Researcher: The target is a thioredoxin from Robertkochia, possibly a single domain of it: MNSVEGILFSGKNCGICTALKPKLSEVMNTYPGIDYRVVIAEEDPALAASHTVFNVPVLLILAEGREFRRYHGAFSLNEVKNDIDRLLSLMGD

The starting minibinder is: NEADEILLKLLDFIKQAEQNGQDLSNFSYIFVPILKELLKDGVSEELAEIGKKALKKKFPKEYEEVF

Computed backbone of the complex, before any changes:
Amino acid sequence: MNSVEGILFSGKNCGICTALKPKLSEVMNTYPGIDYRVVIAEEDPALAASHTVFNVPVLLILAEGREFRRYHGAFSLNEVKNDIDRLLSLMGD
Amino acid sequence: NEADEILLKLLDFIKQAEQNGQDLSNFSYIFVPILKELLKDGVSEELAEIGKKALKKKFPKEYEEVF
């Protein structure tokens, strides 16, 4: 069921993104039902524009194609985990 | 028009970031490709000229690389 998606918007010259990517990947791997991907914003500007992503890093969590949460900058991975757990509980697993 | 709304949000983001003293050099390489996509998506001619003029003035290097 592809009802929850994760999209990390990254960039080529983004030190925070470089440090974040492996840590976030480990978090997302604990949720095998979530369709997670990393997008280089300047290489897919149509997708970045459609989600109004103008800086990096930005993590989007989408539920049923709709934005559930948005995180930017140096955000808390514990907050991300808690929000995903809450979302999955609301959707009834 | 959705492209108009997105362009207005981009310009507002840039304006607010500048008012807050943020350094936009780490993100400016994203703005101009987005403008190019919005132009293809049919942003209004008036907003297109406003956006092109603003981004060319503020980020000329990035603008020349895309346009």

Modeller: All structures and effects on binding here come from computer prediction, not laboratory measurement.

Researcher: Briefly: binder Phe13 to Tyr with Leu replacing Phe31, and predicted binding?

Modeller: It improves, and this design becomes the current lead. Tyr13, in the binder's first helix, still lies against target Phe54 and now hydrogen-bonds to target Asn55, which Phe only touched. Leu31, in the second helix, keeps the contact with Phe54. The added hydroxyl plausibly helps, but either replacement could be responsible.

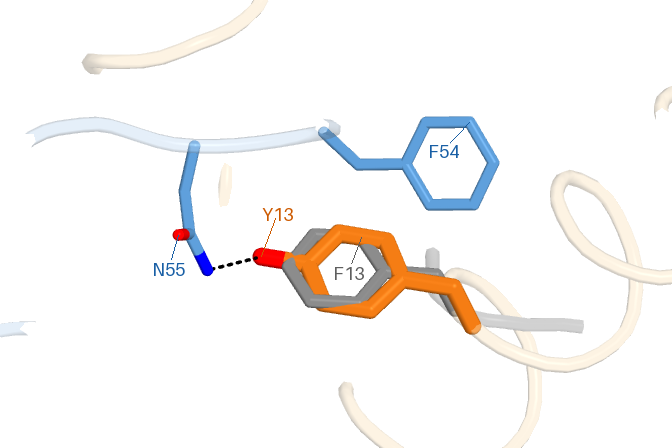
Binder Phe13 to Tyr near target Phe54 and Asn55, with the old side chain gray, the new one orange and target residues blue. The close-ups each come from a single predicted structure, whose polar contacts are dashed; the text follows the consensus of the predictions, so the two can differ.

Researcher: My colleague expects weaker binding from Leu10 to Ile with Tyr13 to Arg. Is that the prediction?

Modeller: Yes, far weaker, with no reliable bound arrangement. In the current lead, both binder residues touch target Phe54. Changing one's branching and putting a charge in the other may spoil that hydrophobic seat.

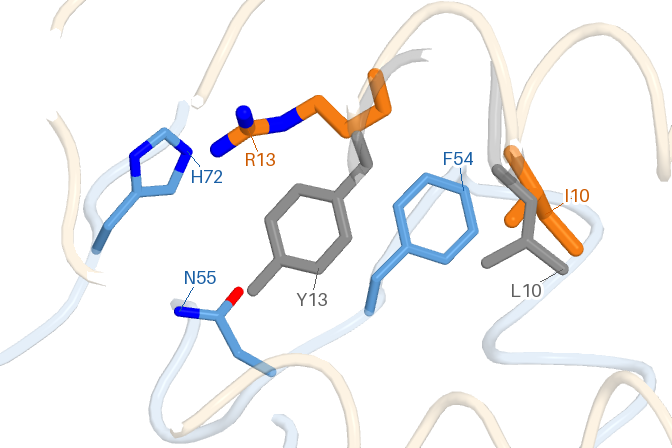
Binder Tyr13 to Arg and Leu10 to Ile, with target Phe54, Asn55 and His72.

Researcher: What happens with Ile34 to Thr and Glu37 to Phe, in the binder's second helix?

Modeller: Predicted binding deteriorates. Ile34 spans target Pro45, Ala48, Ala49 and Phe54, whereas the smaller, polar Thr reaches only Ala49. Phe37 adds Ala49 to Glu's contacts with target Pro45 and Ala46, but apparently cannot compensate, and may itself be too bulky.

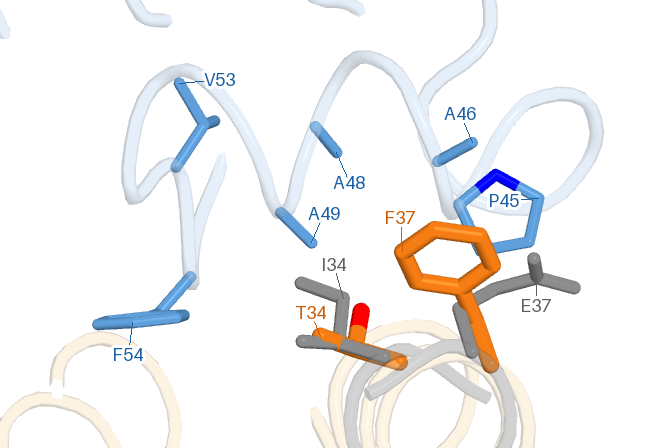
Binder Ile34 to Thr and Glu37 to Phe, with target Pro45, Ala46, Ala48, Ala49, Val53 and Phe54.

Researcher: And binder Ile6 to Val, Leu31 to Gln, Ile34 to Arg and Glu37 to Gln together?

Modeller: A large predicted loss, with the binder's placement uncertain. Ile6 normally touches target Ala49 and Thr52, while Leu31 and Ile34 meet target Phe54. Polar and charged groups probably suit that nonpolar surface poorly, though no replacement is isolated.

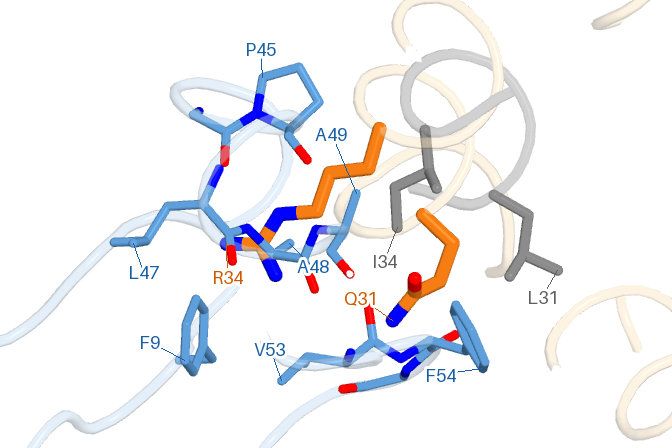
Binder Ile34 to Arg and Leu31 to Gln, laid onto the earlier design's pose, with target residues including Pro45, Ala48, Ala49 and Phe54.

Researcher: Is binder Ile34 to Leu, alone, expected to bind more poorly than the current lead?

Modeller: Yes, much more poorly in the prediction, which finds no dependable complex. Leu has the same size and similar hydrophobicity but branches farther from the backbone. I infer that the space between the target's Pro45 to Ala49 helix and Phe54 demands a particular shape.

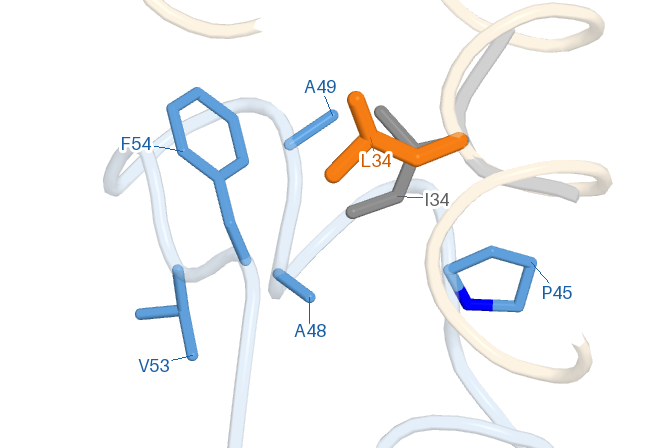
Binder Ile34 to Leu, with target Pro45, Ala48, Ala49, Val53 and Phe54.

Researcher: What if the binder carries Asn26 to Gln, Leu31 to Phe, Pro33 to Phe and Val66 to Ile?

Modeller: Predicted binding stays about level, so the current lead stands. Phe31 meets target Phe54 as Leu does. Phe33 reaches target Glu42 as well as Pro45, but binder Tyr29 loses Glu42 and Ile34 loses Pro45, so gains and losses may cancel. Positions 26 and 66 make no lasting target contact.

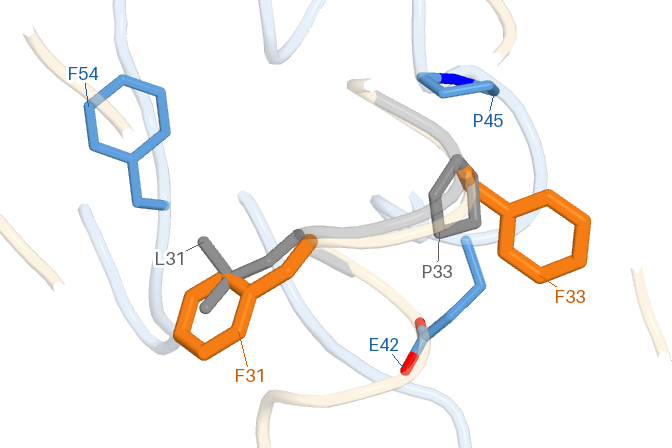
Binder Pro33 to Phe and Leu31 to Phe, with target Glu42, Pro45 and Phe54.

Researcher: Briefly: binder Glu37 to Ala?

Modeller: It improves predicted binding and is carried forward. Ala touches target Pro45 and Ala46 just as Glu does, so the contacts alone do not explain it. A methyl group may suit these nonpolar neighbours better than a carboxylate, which prefers water.

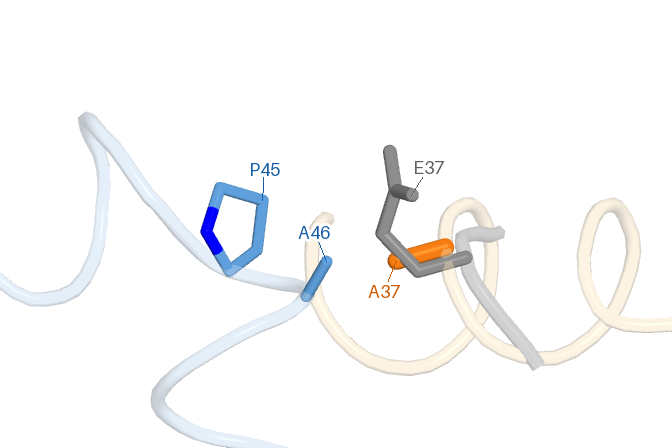
Binder Glu37 to Ala, with target Pro45 and Ala46.

Researcher: Would you expect Glu2 to Arg, at the start of the binder's first helix, to weaken binding?

Modeller: Yes, it is predicted to, and the current lead stays. Glu2 has no stable target contact, while Arg hydrogen-bonds to the backbone of target Ser50. However, binder Ala37 loses target Ala46. An exposed hydrogen bond competes with water and may not repay that shift.

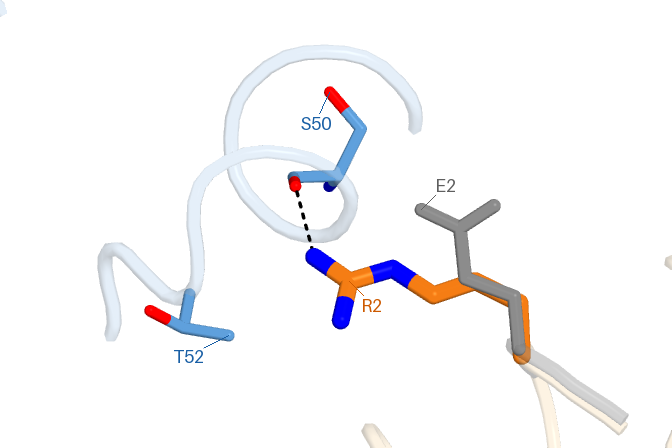
Binder Glu2 to Arg, with target Ser50 and Thr52.

Researcher: What happens with binder Lys9 to Met, Leu10 to Gln, Ile34 to Val and Leu38 to Tyr?

Modeller: Modelled binding falls sharply, leaving no trustworthy docking. The original residues at 9, 10 and 34 all touch target Phe54, and Leu38 touches target Ala49. Making position 10 polar while shortening 34 probably undermines the fit around Phe54, though the other replacements may contribute.

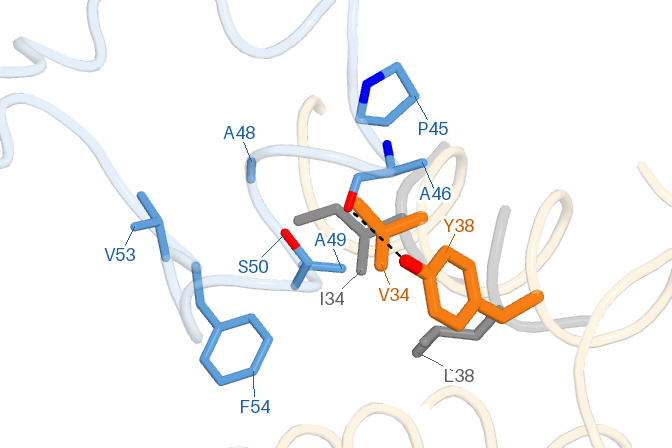
Binder Ile34 to Val and Leu38 to Tyr, with target Pro45, Ala46, Ala48, Ala49, Ser50, Val53 and Phe54.

Researcher: And binder Tyr13 to Phe with Leu38 to Met?

Modeller: Predicted binding is much worse. Phe13 touches target Phe54 and Asn55 but lacks the hydroxyl for the hydrogen bond. Met38 only grazes target Ala49, where Leu sits firmly. Both losses could matter.

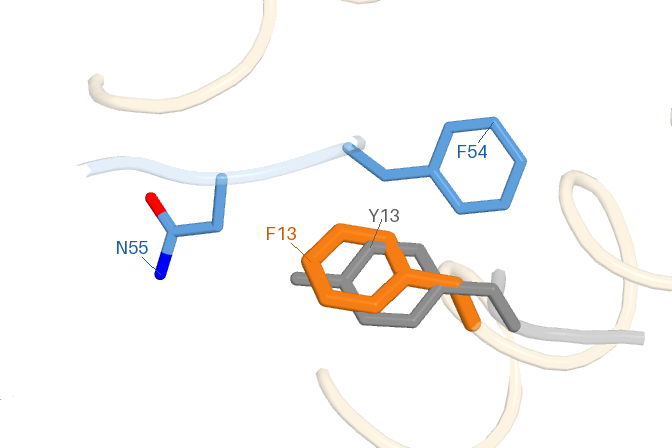
Binder Tyr13 to Phe, with target Phe54 and Asn55.

Researcher: My colleague expects a loss from binder Lys9 to Ile with Tyr13 to Phe. Your opinion?

Modeller: The prediction agrees: binding weakens. Ile9 keeps Lys's contact with target Phe54, while Phe13 again loses the bond to target Asn55. Both designs restoring Phe13 fare worse, which suggests the hydroxyl is useful, although neither isolates it.

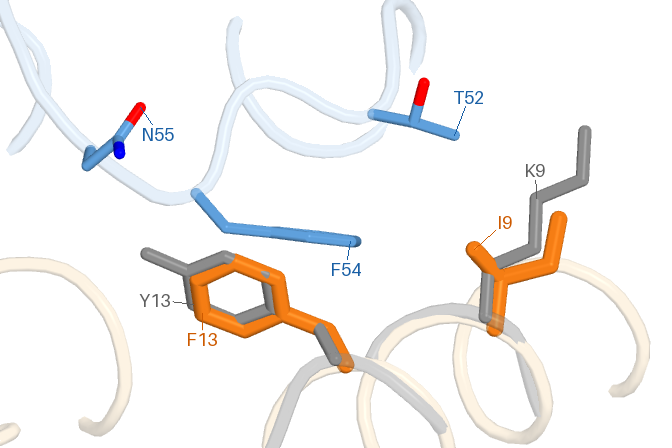
Binder Tyr13 to Phe and Lys9 to Ile, with target Thr52, Phe54 and Asn55.

Researcher: What does binder Ala37 to Leu do?

Modeller: Predicted binding declines. Leu keeps target Ala46 but loses Pro45, and binder Leu38 comes away from target Ala49. A new hydrogen bond from binder Tyr29 to the backbone of target Asn13 does not rescue it. The helices probably approach too closely here for a large side chain.

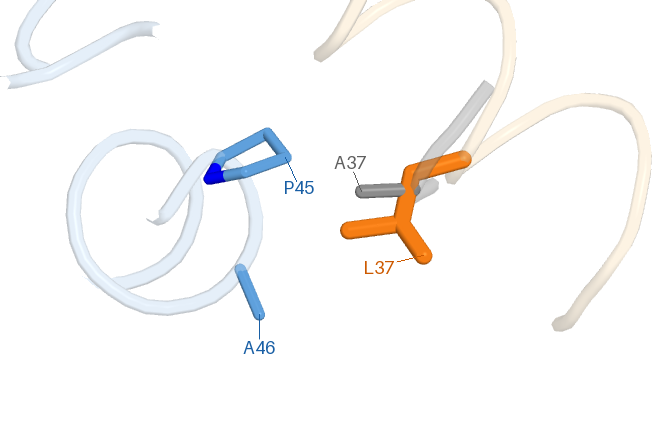
Binder Ala37 to Leu, with target Pro45 and Ala46.

Researcher: Briefly: Ile30 to His, in the binder's second helix?

Modeller: It severely impairs predicted binding, and no convincing complex emerges. Ile30 nestles against target Ala41 and Val56. A flat, polar ring is probably a poor match for those aliphatic side chains.

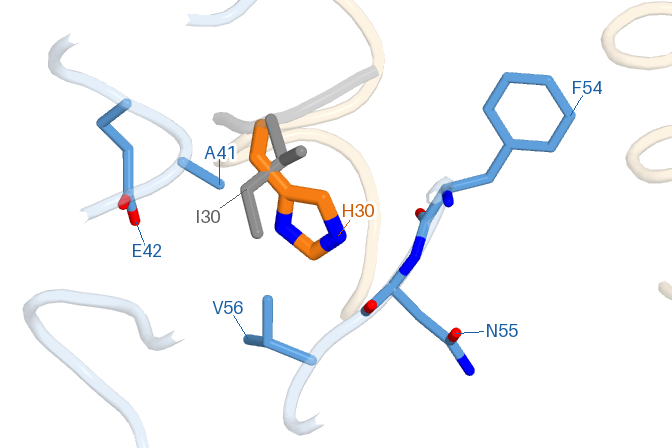
Binder Ile30 to His, with target Ala41, Glu42, Phe54, Asn55 and Val56.

Researcher: Is binder Pro33 to Leu predicted to bind more poorly?

Modeller: No, it is predicted to bind more strongly and becomes the current lead. Leu keeps target Pro45 and adds Glu42, which binder Ile30 now also touches in place of Tyr29. Leu may cover this edge better and make a more regular helix. Phe reached the same residues without a net gain, but alongside other replacements.

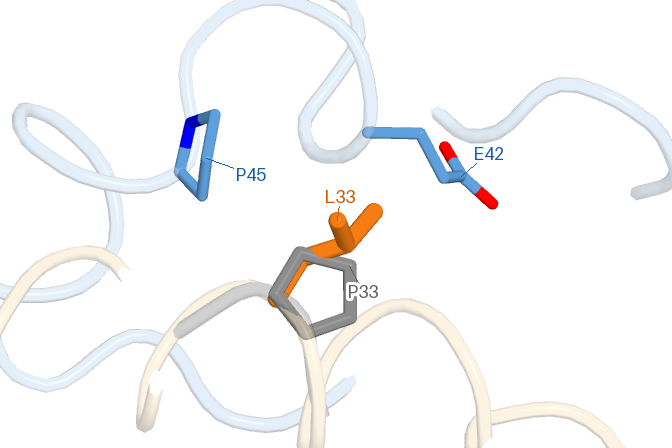
Binder Pro33 to Leu, with target Glu42 and Pro45.

Researcher: What happens with binder Tyr13 to Asn, Phe27 to Asn, Leu33 to Tyr and Ile34 to Asn?

Modeller: Predicted binding drops steeply, and the bound position is unresolved. Tyr13 and Ile34 normally flank target Phe54, Phe27 touches target Asn55 and Val56, and Leu33 covers target Glu42 and Pro45. So much hydrophobic surface goes at once that no individual replacement can be blamed.

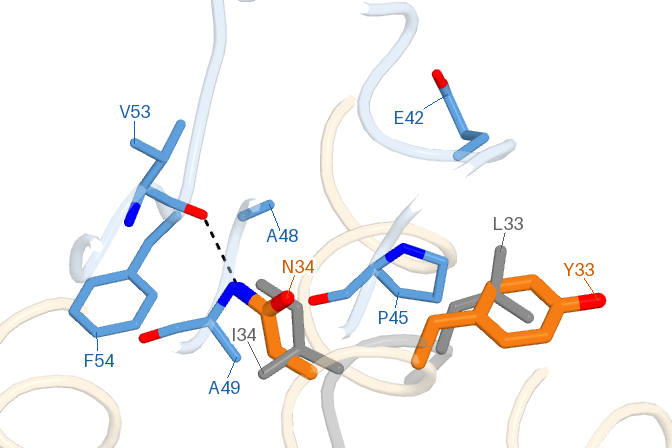
Binder Ile34 to Asn and Leu33 to Tyr, with target Glu42, Pro45, Ala48, Ala49, Val53 and Phe54.

Researcher: And Leu39 to Ile with Asp41 to Gln, late in the binder's second helix?

Modeller: Essentially no predicted effect, so neither is kept. Neither original residue consistently contacts the target, and Gln41 merely brushes target Ala46. These positions seem peripheral.

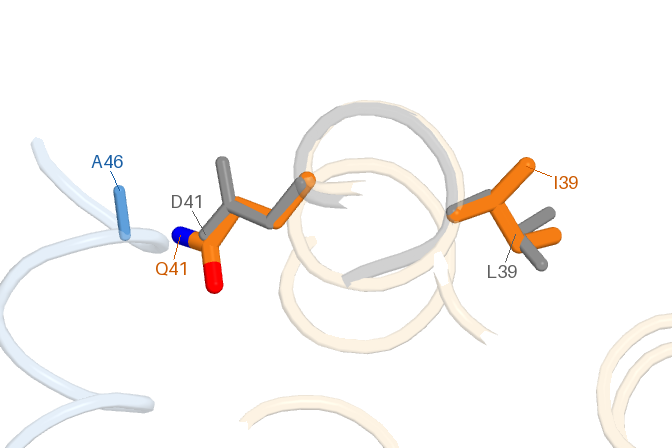
Binder Asp41 to Gln and Leu39 to Ile, with target Ala46.

Researcher: Would binder Leu10 to Arg with Ala37 to Glu be expected to weaken binding?

Modeller: Yes, the predicted loss is large, with no credible placement. Glu37, facing target Pro45 and Ala46, still allowed a complex in earlier designs. That points to Arg10, which puts a charge where Leu meets target Phe54, as the likelier main cause.

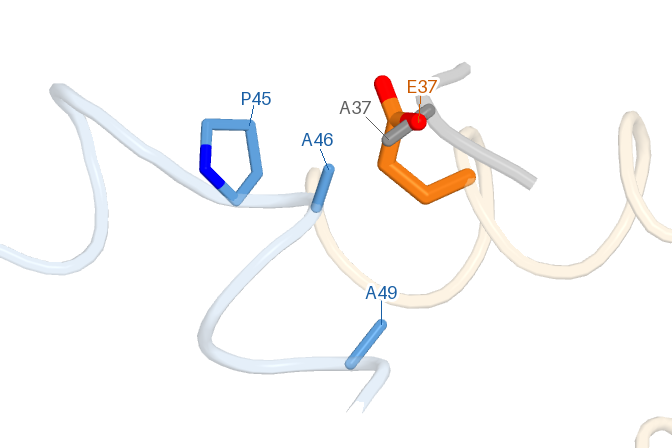
Binder Ala37 to Glu, with target Pro45, Ala46 and Ala49.

Researcher: What happens when the binder carries Glu2 to Arg, Leu24 to Met, Phe27 to Asn and Lys58 to Val?

Modeller: Predicted binding improves, and all these replacements enter the current lead. In the binder's loop, Asn27 gives up Phe's contact with target Val56, keeps Asn55 and hydrogen-bonds to the backbone of target Phe54. Arg2 again bonds to the backbone of target Ser50, while Met24 and Val58 make no persistent contact. Since Arg2 alone was unfavorable earlier, Asn27 is a plausible contributor, but it is not isolated.

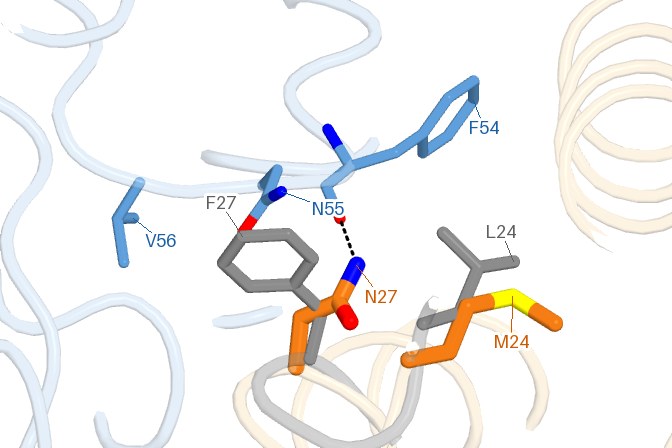
Binder Phe27 to Asn and Leu24 to Met, with target Phe54, Asn55 and Val56.

Researcher: Briefly: binder Lys9 to Arg with Leu10 to Glu?

Modeller: They greatly impair predicted binding, leaving the docking uncertain. Both original residues touch target Phe54. Arg preserves Lys's charge and long chain, so I suspect Glu10, which sets a carboxylate against an aromatic ring.

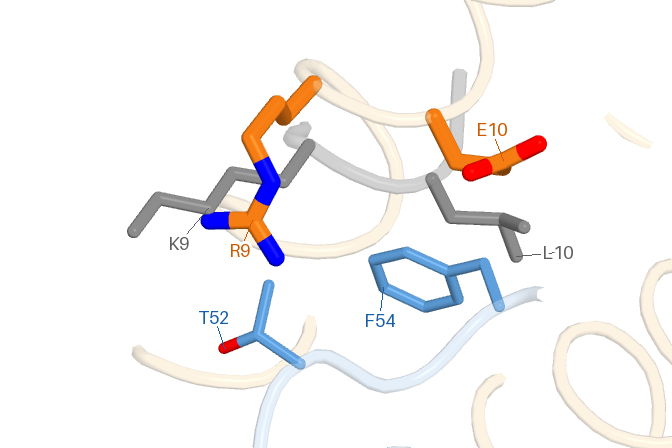
Binder Lys9 to Arg and Leu10 to Glu, with target Thr52 and Phe54.

Researcher: Which design is best overall?

Modeller: The current lead, with Arg2, Tyr13, Met24, Asn27, Leu31, Leu33, Ala37 and Val58. It is predicted to bind far better than the start, through a confidently modelled interface. Its sequence is: NRADEILLKLLDYIKQAEQNGQDMSNNSYILVLILKALLKDGVSEELAEIGKKALKKVFPKEYEEVF

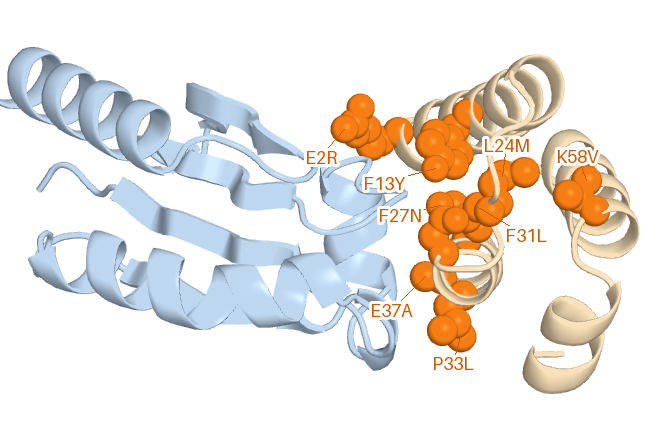
The final complex, with the target pale blue, the binder pale orange and side chains differing from the start as orange spheres.

Researcher: What does this target want from a binder?

Modeller: The predictions favor a closely fitted, largely hydrophobic surround for target Phe54, made by binder Leu10, Tyr13, Leu31, Ile34 and the long chain of Lys9. Ile34 also bridges to the target helix, and even Leu substitutes poorly. Along that helix, they favor Ile30 against target Ala41 and nearby Val56, Leu33 over Glu42 and Pro45, a small Ala37 against Pro45 and Ala46, and Ile6 and Leu38 beside Ala49.

Polar groups fit best at the rim, as with binder Asn27 bonding to the target backbone, though an extra hydrogen bond guarantees nothing. Tyr is favored at 13, even though its bond to target Asn55 is not evident in the final model. The predictions argue against polar or charged residues at binder positions 10, 30 and 34, bulk at 37, and assuming that similar hydrophobic side chains are interchangeable.